Editing a nanobody against a cysteine hydrolase

The target is a cysteine hydrolase from Pseudonocardiaceae: MRTSQSALVVMDYQEAIAAGCPSTPAALKKTVDAITRARAAQVPVILCRVVLRAGGVGVGAGNAMLSAVARSGAFAPGAPTAEFCAGIGTDEAIVVDKRRISAFAGSDLDGVLRSLEVDTVVLAGLYTSGVVLSTLREAADKDLGAVILSDACADPDPDLHDTLMATVFPTQAVVQDVDSWAVALDGSR

The starting nanobody, numbered sequentially along its chain, is: QVQLQESGGGLVQPGGSLRLSCAASGSTVRFSFMGWYRQVPGKERELVATISVSGRTFFADSARGRFTISRGNAKNTVYLQMNNLKPEDTAVYYCWSFKLGYGVYDTWGQGTQVTVSS

Every structure here, and every verdict on whether an edit strengthens, weakens or maintains binding, comes from computation rather than measurement.

The first step makes the edits F58G and V104W in the nanobody. F58, in CDR2, rests against target P80 and E83, while V104, in CDR3, meets target A68 and V69. The variant is predicted to bind worse, so the starting design remains the baseline. No reliable pose emerges, but glycine may give up useful packing, and tryptophan may be too bulky beside the target helix.

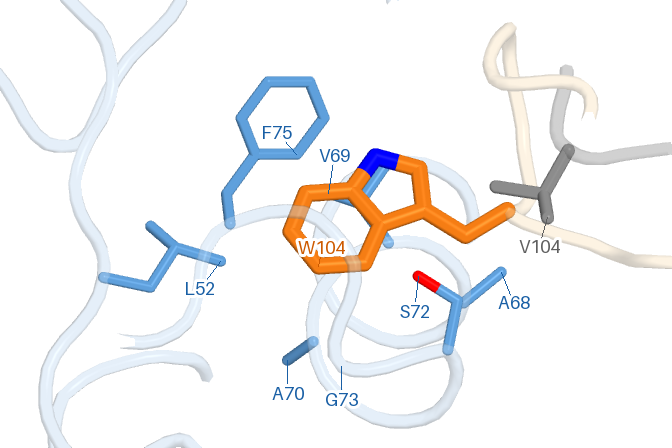
V104W is overlaid on the baseline pose near target A68 and V69, with the old side chain gray, the new one orange and target residues blue. Dashes in these pictures mark polar contacts in a single prediction; only those that persist from model to model count as bonds in the text.

Next come S52R and F98Y. Binder S52 hydrogen-bonds to target E15, and F98 lies against target A16, S72 and A74. This pair scores below the baseline and is dropped. Its placement is uncertain: arginine might not fit where serine did, or the added tyrosine hydroxyl might be awkward to bury.

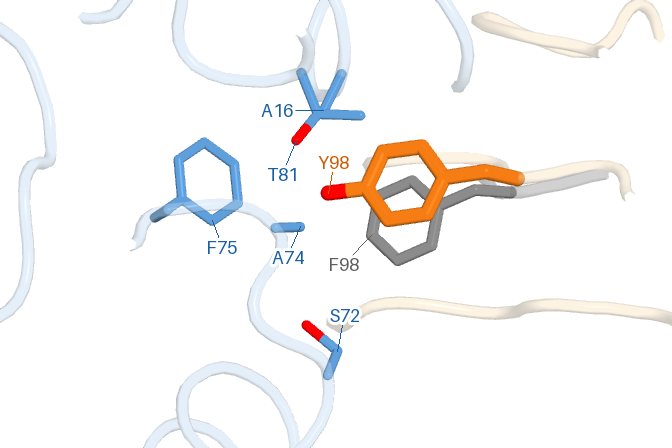
F98Y is overlaid on the baseline pose beside target A16, S72 and A74.

The third step combines F58L, W96Y and F98S. Both phenylalanines have the contacts just described, while binder W96 only grazes target T81. Together the edits are predicted to be harmful, and none is kept. The complex cannot be modelled with confidence, though exchanging the F98 ring for a small polar group plausibly leaves a gap.

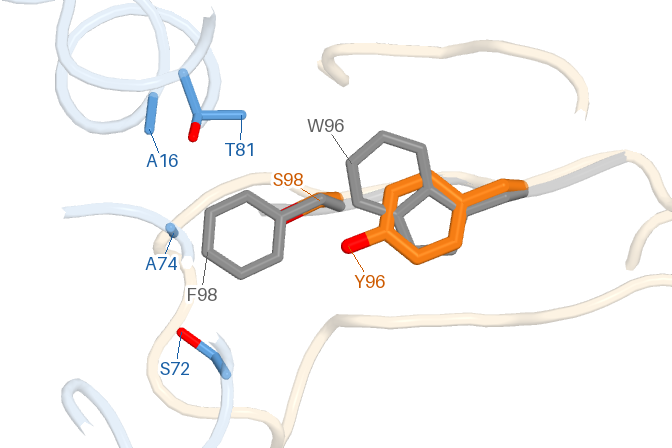
F98S and W96Y are superimposed on the baseline pose near target A16, S72, A74 and T81.

In CDR1, F31L and F33G replace two rings. F31 has no stable target partner, whereas F33 touches target E15, P80 and T81. Predicted binding is worse, leaving the baseline unchanged. There is no dependable pose to inspect, but losing the packing of F33 seems the likelier cause.

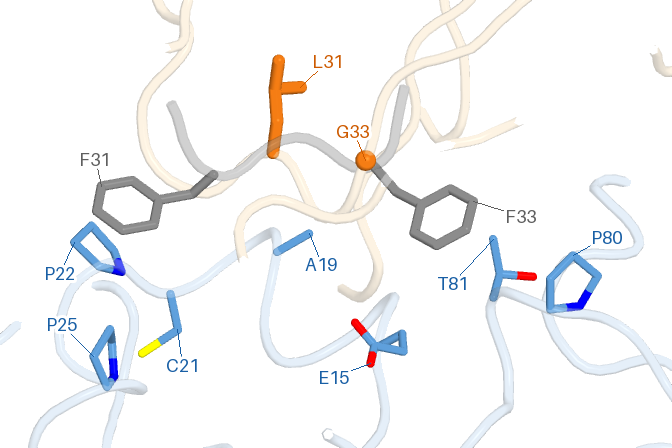
F33G and F31L are overlaid on the baseline pose near target E15, A19, P80 and T81.

The fifth step pairs L100F with D106A in CDR3. L100 contacts target I17 and F75 and makes a backbone hydrogen bond to target Y127; D106 has no lasting contact. The variant is predicted to bind better and becomes the baseline. F100 now packs against all three of those target residues, though the hydrogen bond is no longer seen, and A106 meets target S72. Binder V53 loses touch with target A19. The ring may fill this hydrophobic patch more fully, and alanine may sit at the interface more easily than a charge, but their contributions cannot be separated.

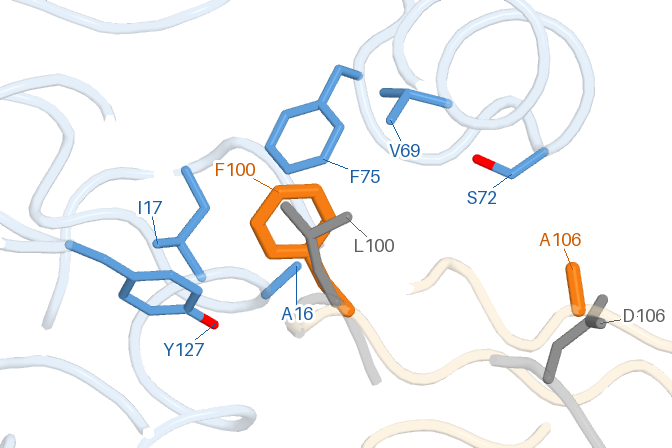
L100F and D106A are shown with target I17, S72, F75 and Y127.

On this baseline, the next edits are F58L and G103R. Here F58 touches target P80, and G103 has no consistent partner. The pair is predicted to be helpful, and both are carried forward. L58 retains the proline contact, while R103 finds no steady one. Elsewhere, binder W96 gains target A74 and binder Y102 gains target Y127. A subtle resettling of the interface could be responsible, since contacts at the edited positions do not explain the gain.

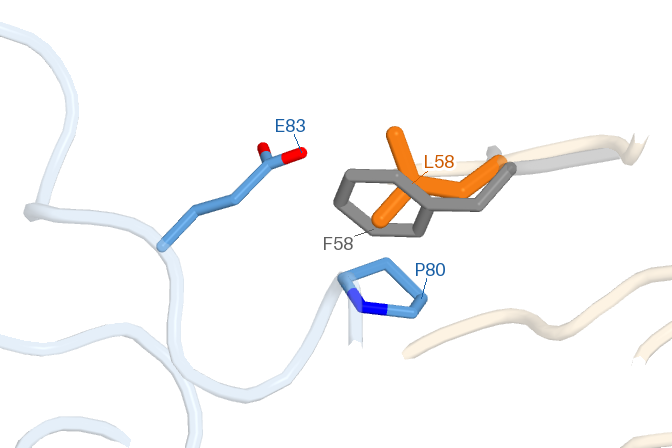
F58L is shown beside target P80 and E83.

The seventh step introduces F100Y and V104L. F100 sits among target A16, I17, V69, F75 and Y127, with V104 against target A68 and V69. The result scores far below the baseline and is discarded. L104 keeps the same partners, but Y100 loses target A16 and V69, and binder Y102 loses target Y127. A hydroxyl may be unwelcome in this largely nonpolar patch, or the longer leucine may displace the loop.

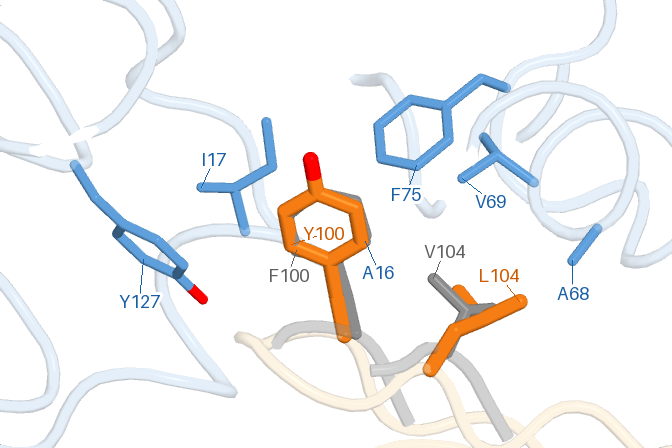
F100Y and V104L appear with target I17, A68, V69, F75 and Y127.

L58Y and F98W enlarge two side chains, the first touching target P80 and the second target S72 and A74. This variant is predicted to bind much worse, so the baseline stands. Crowding at either site is a reasonable guess, although no trustworthy pose is available to support it.

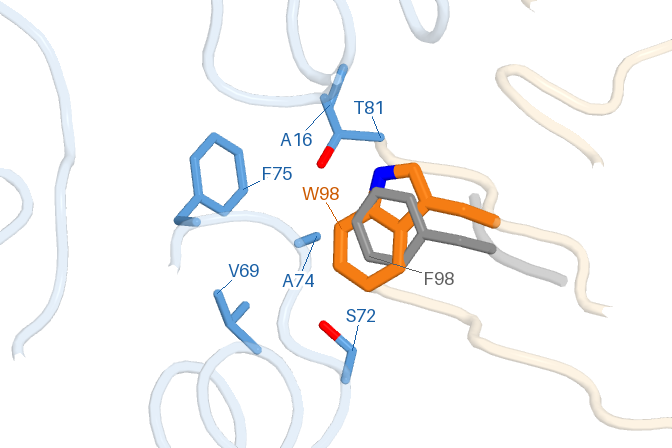
F98W is shown near target A16, S72, A74 and F75.

The ninth step makes F33V and R56Q. F33 lies against target E15, A16 and T81, and R56 forms salt bridges with target E15 and E83. The edits are predicted to be very harmful and are set aside. The new contacts are unresolved, but glutamine cannot supply the positive charge that complements those glutamates, and valine offers less surface than a ring.

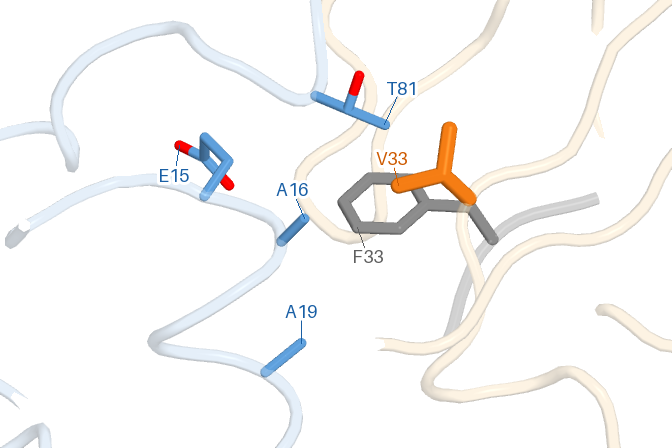
F33V appears beside target E15, A16, A19 and T81.

S32T and F98R follow. Binder S32 just brushes target A19 and G20, while F98 rests on target S72 and A74. Scoring far below the baseline, the variant is not retained. Its binding geometry is unclear. Putting a charge in place of the packed ring seems more disruptive than adding a methyl group at the periphery.

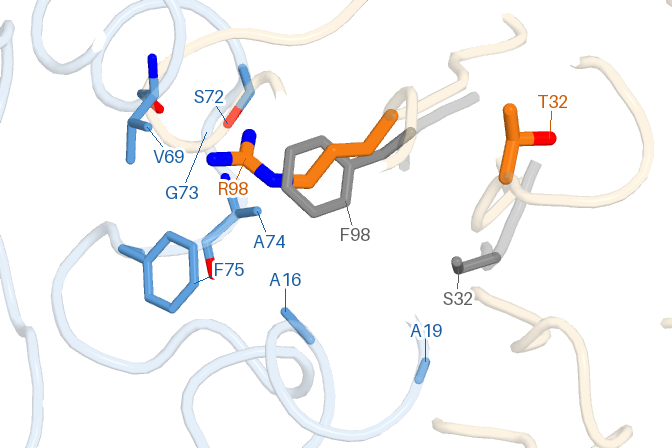
F98R and S32T are overlaid on the baseline pose near target A19, S72 and A74.

The eleventh step couples F33W with F98I, changing the ring beside target E15, A16 and T81 and the ring beside target S72 and A74. Binding is predicted to be far worse, and both phenylalanines stay. No convincing pose results. Tryptophan could be too large, or branched isoleucine a poor substitute for a flat ring despite being hydrophobic.

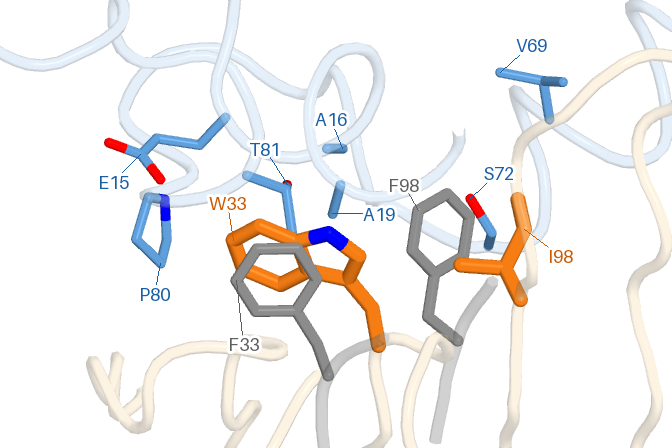
F33W and F98I are shown with target E15, A16, S72 and T81.

Next are S32H, L58I and Y102F. S32 skims target A19 and G20, and L58 touches target P80. Y102 lies along target Y127, D155, P156 and D157, hydrogen-bonding to D155 and the backbone of D157. The combination scores far below the baseline and is dropped. H32 has no stable partner, and I58 keeps the proline contact. F102 remains along target D155 to D157 and reaches target L160, but loses Y127 and both hydrogen bonds. The missing hydroxyl is a likely cause, even though binder V53 and W96 gain contacts with target A19 and T81, respectively.

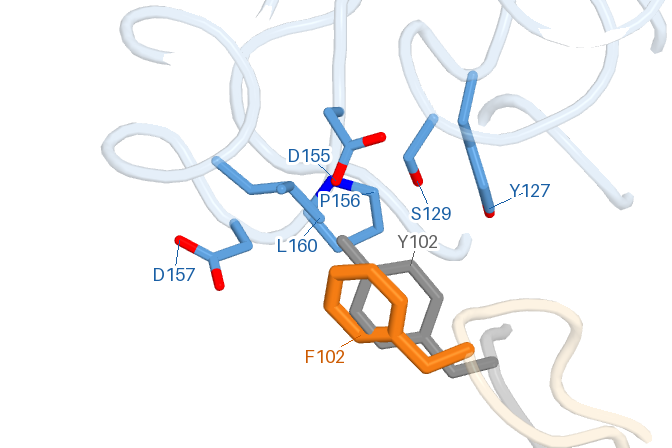
Y102F is shown among target Y127, D155, P156, D157 and L160.

The thirteenth step applies L58P, beside target P80, and F98L, beside target S72 and A74. The pair is predicted to be harmful, so the baseline holds. P58 still meets the target proline. L98 keeps target A74 but trades S72 for T81, and binder W96 loses target A74. Leucine may cover this surface less well than phenylalanine, and proline may also strain the binder's backbone.

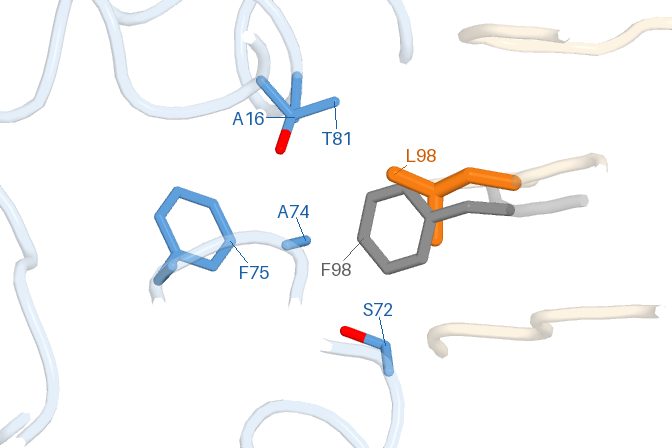
F98L appears with target S72, A74 and T81.

S32D, M34L and T50A come next. S32 makes only glancing contact with target A19 and G20, M34 has no regular target partner, and T50 touches target P80. The variant is predicted to bind far better and becomes the baseline. D32 settles against target A19, while neither L34 nor A50 holds a target contact. Binder L47 and W96 both gain target T81, as binder F33 loses target A16 and T81. The smaller side chain at position 50 may let its neighbours repack, but no single edit can be credited, and the contacts do not readily explain so large a gain.

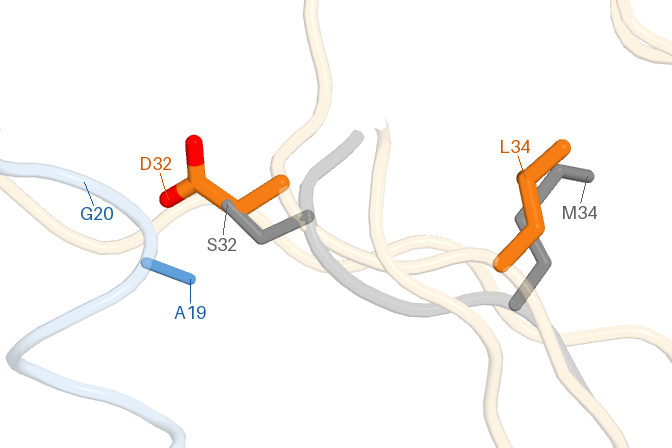
S32D and M34L are shown with target A19 and G20.

The fifteenth step joins L58Q and Y102F. L58 now contacts target E15, P80 and T81. Y102 rests against target Y127, D155 and P156, with its hydrogen bonds to D155 and the D157 backbone intact. These edits are predicted to be strongly harmful and are not kept. Q58 retains target P80 and hydrogen-bonds to target E83, while F102 touches only target D157. Binder F33 regains target T81, but binder L47 loses it, and binder W108 loses target S72. Both variants containing Y102F lack its hydrogen bonds, which implicates the hydroxyl, although both also alter L58.

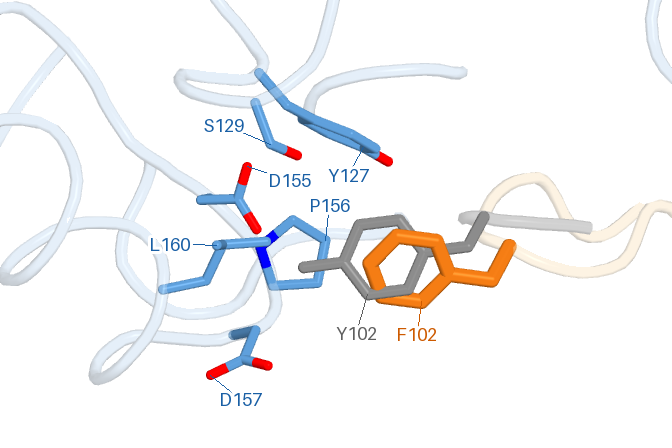
Y102F is drawn beside target Y127, D155, P156 and D157.

The best design overall comes from the fourteenth step. It carries S32D, M34L, T50A, F58L, L100F, G103R and D106A, has a confidently modelled interface, and is predicted to bind far better than the starting nanobody.

Its sequence is: QVQLQESGGGLVQPGGSLRLSCAASGSTVRFDFLGWYRQVPGKERELVAAISVSGRTLFADSARGRFTISRGNAKNTVYLQMNNLKPEDTAVYYCWSFKFGYRVYATWGQGTQVTVSS

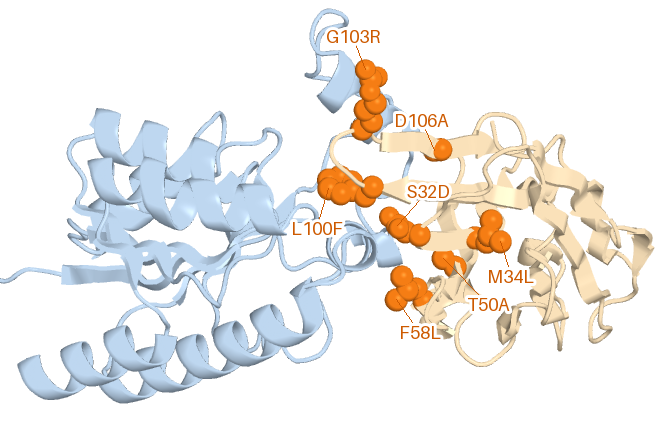
The final complex shows the target in pale blue and the binder in pale orange, with side chains that differ from the start as orange spheres.

For this target, the predictions favor a CDR3 that combines hydrophobic packing with a polar anchor. Binder F100 covers target I17, F75 and Y127, F98 covers target A16, S72 and A74, and Y102 hydrogen-bonds to target D155 and the D157 backbone. Compact V104 and A106 lie against the target helix spanning A68 to S72.

Elsewhere, they favor binder F33 and positively charged R56 beside target E15, and leucine at binder position 58 over target P80 and T81, with D32, L34 and A50 kept as a set. Binder Y37 and W96 add hydrogen bonds to the target backbone at G73 and S72, respectively.

The predictions argue against replacing binder F33 or F98, neutralizing R56, enlarging V104, adding a hydroxyl at position 100 or removing the one at 102. Because every step changes several residues, each of these preferences is an inference from combined edits.